# Nanobody variants against a GRAM domain protein

The target was a GRAM domain-containing protein from Nitrososphaerota.

Target sequence, possibly one domain of the protein: MISLKNGEKITKSFDAKSKLGNGILYITNLGIVFEAKMKGLILELPFTILRTFEAKKKNILLLSWDEPDKSQRFSLECKVEHAKAVENEIQLANQEFASKTSDF

Starting nanobody, numbered sequentially along the chain: EVQLVESGGGLVQPGGSLRLSCAASGFTISDWPMSWVRQAPGKGLEWIGRILLMGRFDYNPSLKSLVTISRDNSKNTLYLQMNSLRAEDTATYYCARLDFLTNEPEYWGQGTTVTVSS

The predicted pose of the binder on its target:
Amino acid sequence: MISLKNGEKITKSFDAKSKLGNGILYITNLGIVFEAKMKGLILELPFTILRTFEAKKKNILLLSWDEPDKSQRFSLECKVEHAKAVENEIQLANQEFASKTSDF
Amino acid sequence: EVQLVESGGGLVQPGGSLRLSCAASGFTISDWPMSWVRQAPGKGLEWIGRILLMGRFDYNPSLKSLVTISRDNSKNTLYLQMNSLRAEDTATYYCARLDFLTNEPEYWGQGTTVTVSS
């Protein structure tokens, strides 16, 4: 399990596979984290840089994001048990984040 | 352009403490994962620790009790606090900006040298 910083809370987690390896996809109140445990690799996607999170197939979730000072968009496909359910959970967390940082 | 400039090295007695600084320019340090690495004379690189993009810290277990990484976003500066220094901590200390996907250094500073000697 990834370490948590102050104010960070894991809302859901899912077993996931990607080109980075097998691991866990965490949904937090601040963004998405993929940990490839066998490689010690951690990819962090704050909601501020996350652009898409879409179930492409029953068990394929596409994530895309922008990196500062780079002009291209990056992406990662994750194999998860129920991609639409994961997409829906990300949407809920993303909407919660947006409501706390964006008042009219 | 991306630049990293380490400072704060020097001569320190055993048991002493030292805080190293890494001033970043050309990018905002809070937008990137960052790391401290050191190289003792005649040795390979040794990872000290990192601060990940969302602000979580991760340390080399053998050094965890001796070091603390912090940053001051208003100064765009990363810090390494070192305590209870010993001769074996004599090294050149580098900060680095890490790639999002690979977590490998993309940009390095020039390093700052710490010598621990009585």
């Amino acid at each position: 399990m990834i370490s948590l910083k102050n104010g960070e809370k894991i809302t859901k987690s899912f077993d996931a596979k990607s080109k980075l390896g097998n691991g866990i996809l965490y949904i937090t109140n601040l963004g998405i984290v993929f940990e490839a445990k066998m490689k010690g690799l951690i990819l962090e996607l704050p909601f501020t840089i996350l652009r898409t999170f879409e179930a492409k197939k029953k068990n394929i979730l596409l994530l895309s994001w922008d990196e500062p000072d780079k002009s291209q968009r990056f992406s990662l496909e994750c194999k998860v048990e129920h991609a639409k359910a994961v997409e829906n959970e990300i949407q809920l967390a993303n909407q919660e984040f947006a409501s706390k940082t964006s008042d009219f | 352009e991306v630049q990293l400039v380490e400072s704060g090295g020097g001569l320190v007695q055993p048991g002493g403490s030292l805080r190293l600084s890494c001033a970043a320019s050309g990018f905002t340090i809070s937008d990137w994962p960052m790391s401290w690495v050191r190289q003792a004379p005649g040795k390979g690189l040794e990872w000290i620790g990192r601060i990940l993009l969302m602000g979580r810290f991760d340390y080399n277990p053998s050094l965890k009790s001796l070091v603390t990484i912090s940053r001051d976003n208003s100064k765009n500066t990363l810090y390494l606090q070192m305590n209870s220094l010993r001769a074996e901590d004599t090294a050149t200390y580098y900060c680095a900006r890490l790639d999002f996907l690979t977590n490998e250094p993309e940009y390095w500073g020039q390093g700052t040298t710490v010598t621990v000697s009585s």

Binding was never measured, and every structure and outcome here is a computational prediction.

## Round 1: Trp32Phe/Leu53Ile/Phe100Ile

For predicted binding, Trp32Phe/Leu53Ile/Phe100Ile was about neutral. The three positions gave up packing against target Lys70, Glu44 and Ile49, respectively, and binder Asp99 lost its salt bridge to Lys70. The contacts did not explain why this cost so little. The starting nanobody remained the current lead.

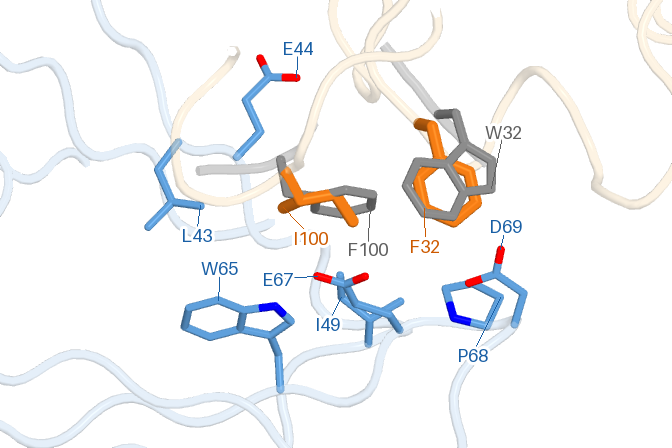
Phe100Ile and Trp32Phe near target Ile49, Glu67 and Pro68, with old side chains gray, new ones orange and target residues blue. Only one of the repeated predictions is pictured each time, with dashes for its possible hydrogen bonds; the text goes by what most predictions agree on, which may be fewer bonds.

## Round 2: Arg97Tyr

Arg97Tyr was flagged for a predicted loss of affinity and dropped. In the binder's CDR3 loop, Arg97 had formed a salt bridge with target Asp69, which uncharged tyrosine cannot do. That was a plausible cause, although the variant could not be placed reliably on the target.

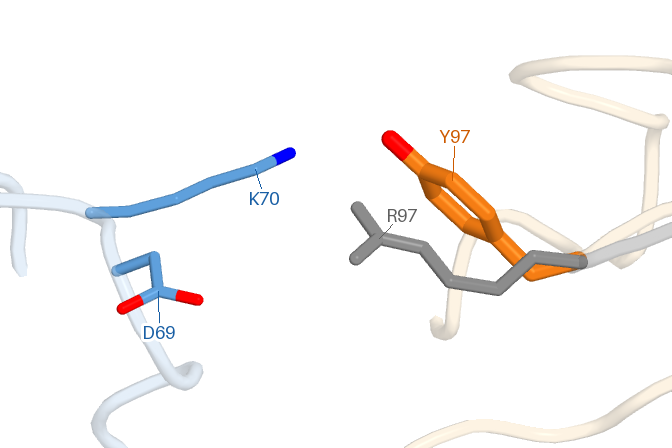
Arg97Tyr beside target Asp69 and Lys70.

## Round 3: Asn103Leu

Carrying Asn103Leu, the binder was essentially unchanged in modelled binding. This CDR3 position traded a hydrogen bond to the backbone of target Ile42 for packing against Leu41 and Ile42. Hydrophobic contact may have offset the lost bond. The change was not kept.

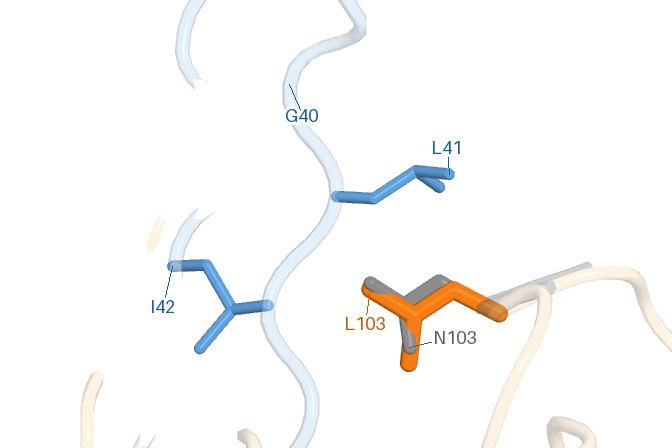
Asn103Leu beside target Gly40, Leu41 and Ile42.

## Round 4: Trp32Phe

Trp32Phe alone made the predicted binding neither stronger nor weaker. The smaller CDR1 ring no longer reached target Lys70 but still rested on Pro68 and Asp69, which apparently sufficed. The current lead retained tryptophan.

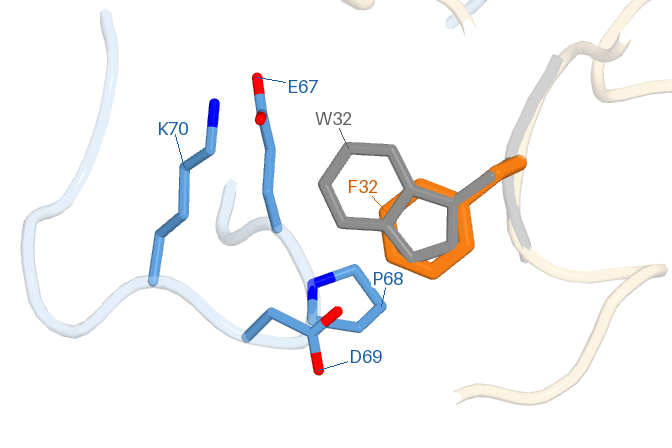
Trp32Phe with the target loop from Glu67 to Lys70.

## Round 5: Trp32Lys/Arg50Thr/Arg56Tyr

With Trp32Lys/Arg50Thr/Arg56Tyr, computed binding fell sharply, and the set was discarded. It removed the CDR1 ring and two CDR2 arginines. Binder Arg50 had hydrogen-bonded to the backbone of target Gly40, while binder Arg56 had bonded to the backbone of target Ser3 and paired with acidic Glu8 and Glu44. No trustworthy complex emerged, and no single change could be blamed.

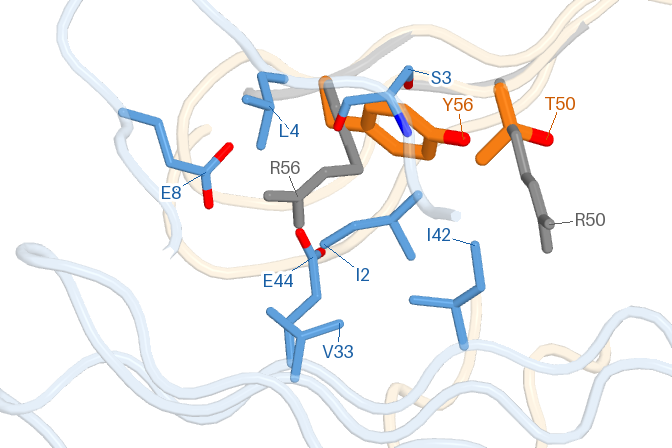
Arg56Tyr and Arg50Thr, overlaid on the current lead's pose, near target Ser3, Glu8, Ile42 and Glu44.

## Round 6: Phe27His

Carrying Phe27His, the nanobody was predicted to bind like the current lead. Either ring at this CDR1 position only grazed target Asp69, so there was probably little to gain or lose. Phenylalanine stayed.

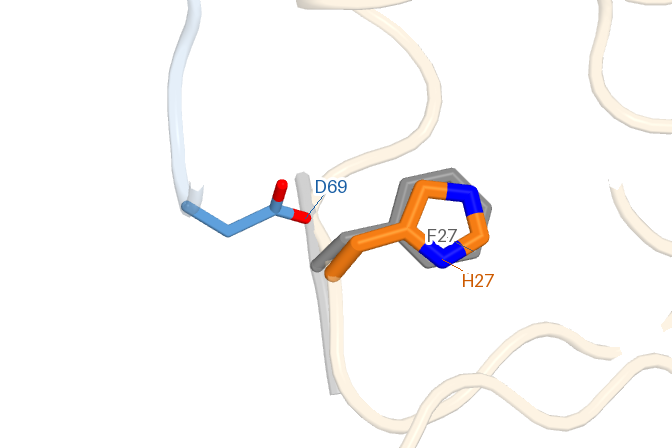
Phe27His near target Asp69.

## Round 7: Leu53Pro

For modelled binding, Leu53Pro was roughly neutral and was not adopted. This CDR2 position still packed against target Glu44, but lost its backbone hydrogen bond there and its contact with target Pro46. New packing between binder Arg56 and target Glu44 may have compensated.

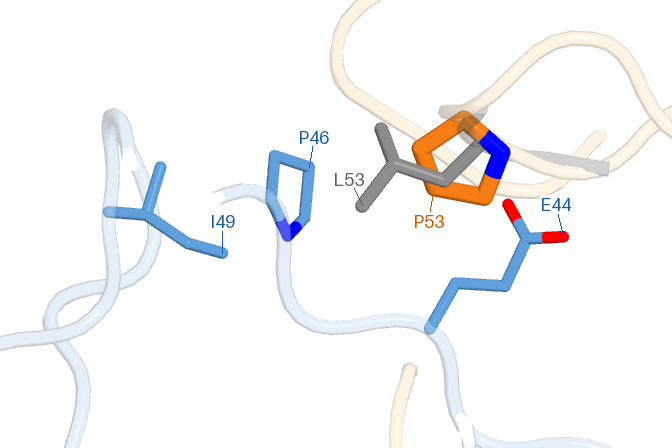
Leu53Pro with target Glu44, Pro46 and Ile49.

## Round 8: Arg97Lys

The prediction flagged Arg97Lys as a possible affinity loss, so arginine stayed. The binding geometry was uncertain, but positive charge alone seemed insufficient. Since tyrosine also fared worse, the salt bridge to target Asp69 may depend on arginine's reach and its broad guanidinium group.

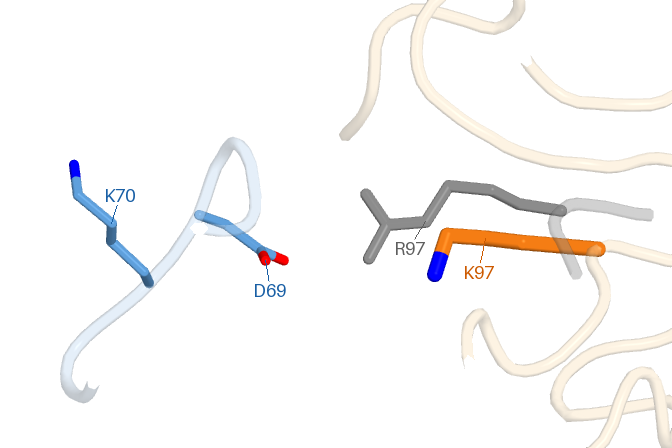
Arg97Lys beside target Asp69 and Lys70.

## Round 9: Phe100Lys

Carrying Phe100Lys, the binder was severely impaired in predicted binding, and the change was rejected. The CDR3 phenylalanine had lain against target Ile49 and Glu67. A charge may be costly on this partly hydrophobic surface, though there was no dependable structure to confirm it.

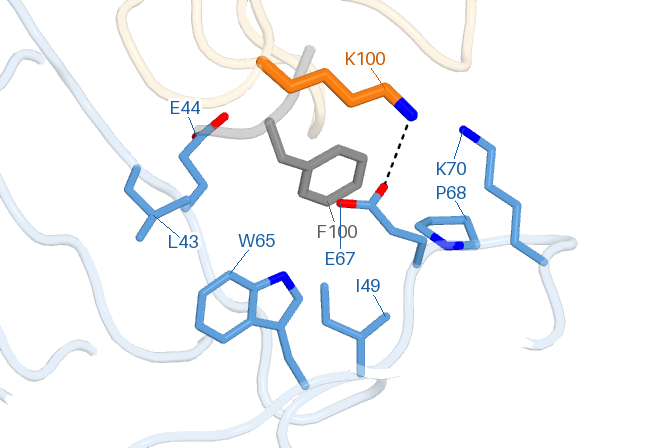
Phe100Lys among target Leu43, Ile49, Trp65 and Glu67.

## Round 10: Asn103Pro

Asn103Pro left the binder's expected affinity about where it was, and was set aside. Proline lost the hydrogen bond to the backbone of target Ile42 and leaned on Leu41 instead. As with leucine, nonpolar contact seemed an even trade.

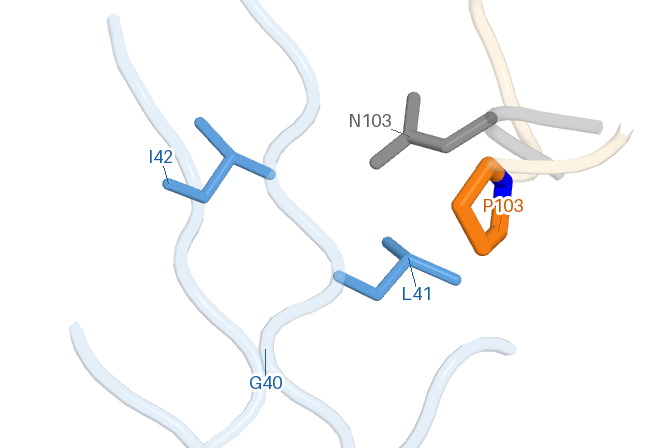
Asn103Pro beside target Gly40, Leu41 and Ile42.

## Round 11: Met54Leu

With Met54Leu, computed binding stayed put. In CDR2, leucine preserved the backbone hydrogen bonds to target Lys5 and Glu44 and the packing against Glu44 and Pro46, but missed Leu30. A similarly sized hydrophobic residue apparently did much the same job. Methionine was retained.

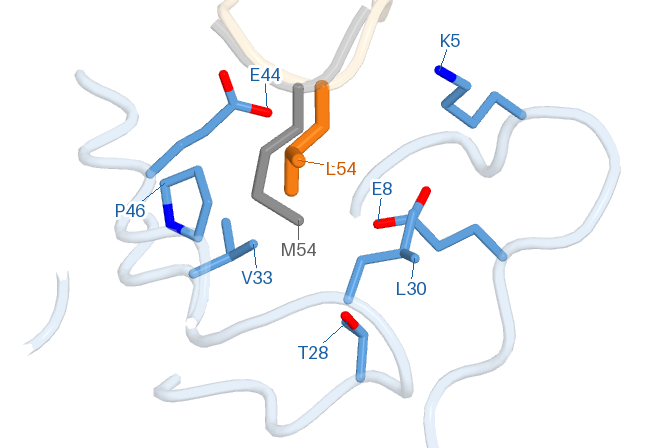
Met54Leu among target Lys5, Leu30, Glu44 and Pro46.

## Round 12: Phe100Ile

Carrying Phe100Ile alone, the nanobody was predicted to bind better than the current lead, and replaced it. Isoleucine held on to target Glu67 but lost Ile49, while binder Met54 gained contact with target Gly31. A compact hydrophobic residue may have let the loops settle differently. Any such benefit depended on context, since none appeared alongside the other changes of round 1.

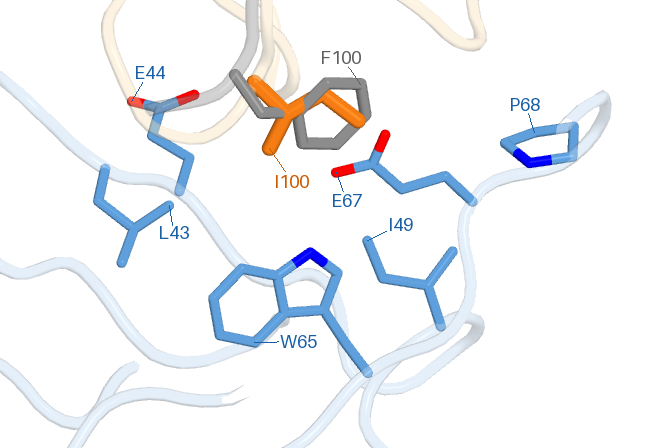
Phe100Ile among target Leu43, Ile49, Trp65 and Glu67.

## Round 13: Leu52Lys/Met54Tyr/Ile100Leu

For predicted binding, Leu52Lys/Met54Tyr/Ile100Leu was highly detrimental and was dropped. Binder Leu52 had packed against target Ile42 and Glu44, and binder Met54 against a patch including target Leu30, Val33 and Pro46. Burying a charge or a hydroxyl there could be costly. However, the complex was poorly defined, and the change at binder position 100 may also have mattered.

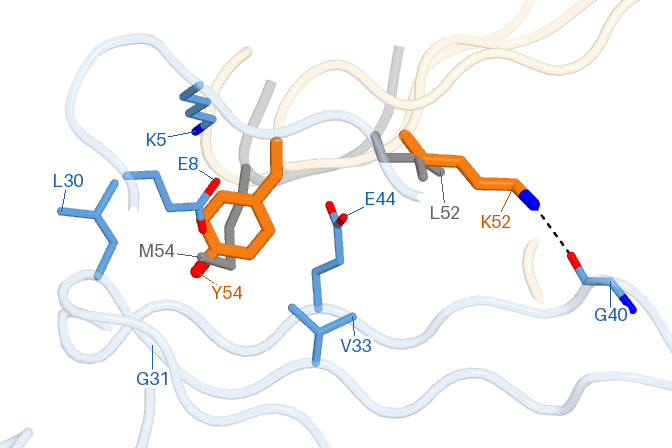
Met54Tyr and Leu52Lys near target Leu30, Val33, Gly40 and Glu44.

## Round 14: Leu52Phe

Leu52Phe was flagged for a predicted affinity gain and joined Phe100Ile in the current lead. The ring touched the same target residues as leucine, Ile42 and Glu44, while binder Met54 lost contact with target Gly31. These contacts did not explain the gain, though a broad, flat side chain may cover the strand better.

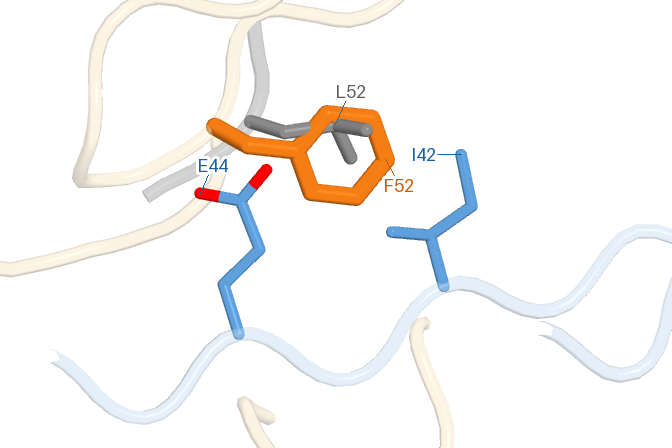
Leu52Phe beside target Ile42 and Glu44.

## Round 15: Leu53Ile/Met54Phe/Asp99Trp

Carrying Leu53Ile/Met54Phe/Asp99Trp, the binder was greatly improved in modelled binding and became the current lead. Binder Phe54 kept methionine's contacts with target Leu30, Glu44 and Pro46 and also reached Glu8, Gly31 and Val33. Binder Ile53 added packing against target Glu44, and both positions kept their backbone hydrogen bonds to it.

In CDR3, Asp99 had only brushed target Lys70 in the preceding lead, whereas tryptophan packed against it. Binder Asn103 also gained contact with target Leu41. Aromatic rings suit both hydrophobic patches and lysine's long side chain, so fuller packing was a plausible explanation, but no change could be credited alone.

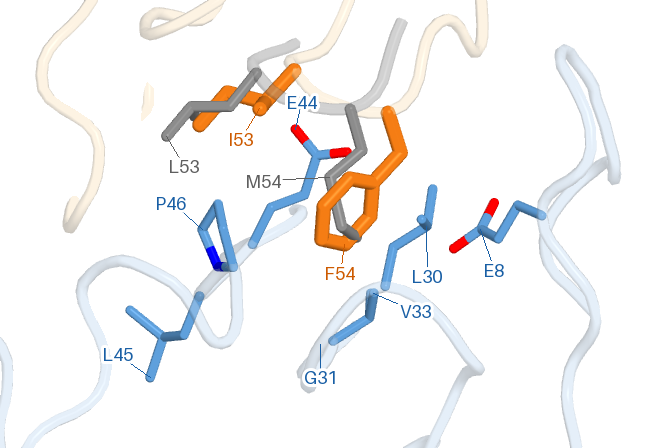
Met54Phe and Leu53Ile among target Glu8, Leu30, Gly31, Val33, Glu44 and Pro46.

## Round 16: Phe54Pro/Phe57Val/Ile100Leu

Phe54Pro/Phe57Val/Ile100Leu rendered the nanobody a far weaker binder in the prediction, and was discarded. Proline lacks both the aromatic ring and the backbone NH of binder Phe54. The other changes altered residues that had touched target Lys5 and Glu67. With no convincing bound structure, the cause stayed open, and Ile100Leu was never tested alone.

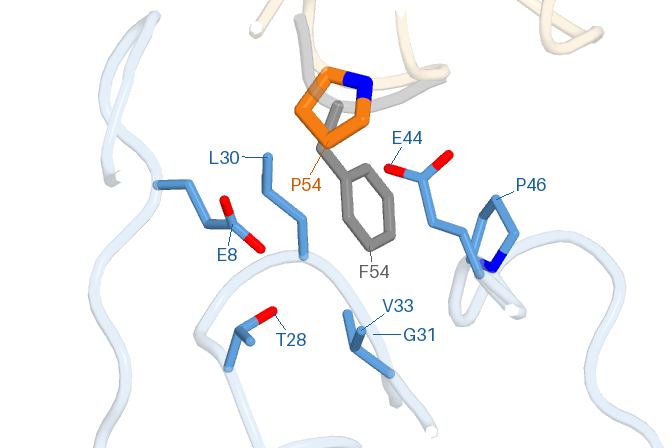
Phe54Pro, overlaid on the current lead's pose, near target Leu30, Val33, Glu44 and Pro46.

## Round 17: Arg50Gln

With Arg50Gln, predicted binding went down, so arginine stayed. Glutamine made no lasting target contact, probably being too short to reach the backbone of target Gly40. Binder Arg56 gained packing against target Lys5, while binder Phe54 lost touch with target Glu8.

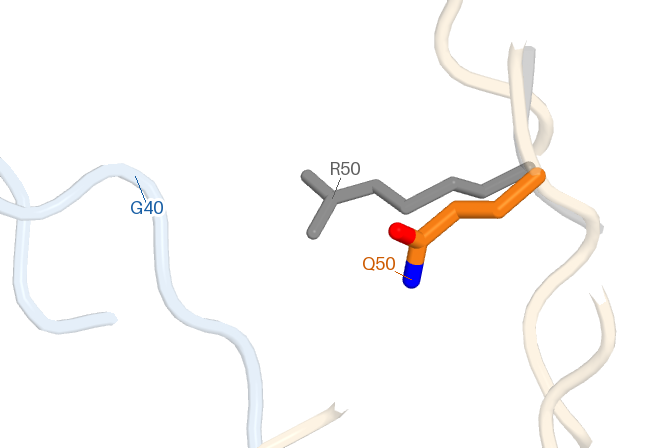
Arg50Gln near target Gly40.

## The overall best design

The round 15 design ranked highest, with far better predicted binding than the start. It carried Leu52Phe/Leu53Ile/Met54Phe/Asp99Trp/Phe100Ile.

Final sequence: EVQLVESGGGLVQPGGSLRLSCAASGFTISDWPMSWVRQAPGKGLEWIGRIFIFGRFDYNPSLKSLVTISRDNSKNTLYLQMNSLRAEDTATYYCARLWILTNEPEYWGQGTTVTVSS

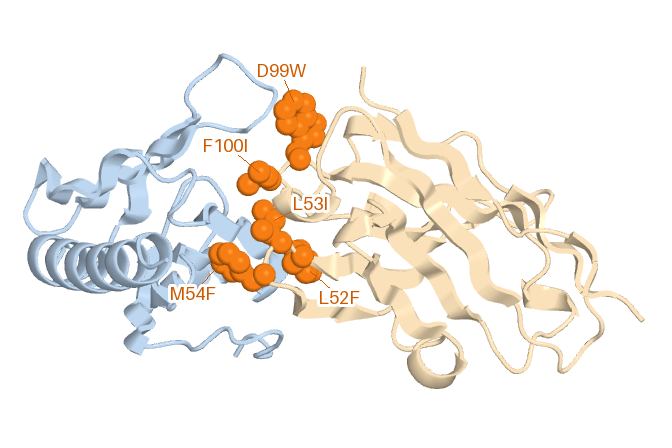
The final complex, with the target pale blue, the binder pale orange and side chains that differ from the start as orange spheres.

## What this target wants from a binder

In CDR2, the predictions favored hydrophobic coverage of the target strand from Ile42 to Pro46 and the nearby Leu30 and Val33. The best combination was binder Phe52, Ile53 and Phe54, with backbone hydrogen bonds to target Glu44. Long, positive side chains flanked them: binder Arg50 reached target Gly40, and binder Arg56 paired with target Glu8 and Glu44.

Against the target loop from Glu67 to Lys70, the predictions favored arginine at binder position 97, isoleucine at 100 and an aromatic ring at 32. In the best design, binder Trp99 and Glu106 also met target Lys70, through packing and a salt bridge respectively, and binder Leu101 rested on target Leu20 and Trp65. Binder positions 27, 53 and 103 tolerated the changes tried.

The predictions argued against replacing binder Arg50 or Arg97, or putting lysine at 100. Less certainly, because these came only in combinations, they also disfavored lysine at 32 or 52, tyrosine or proline at 54, and losing Arg56.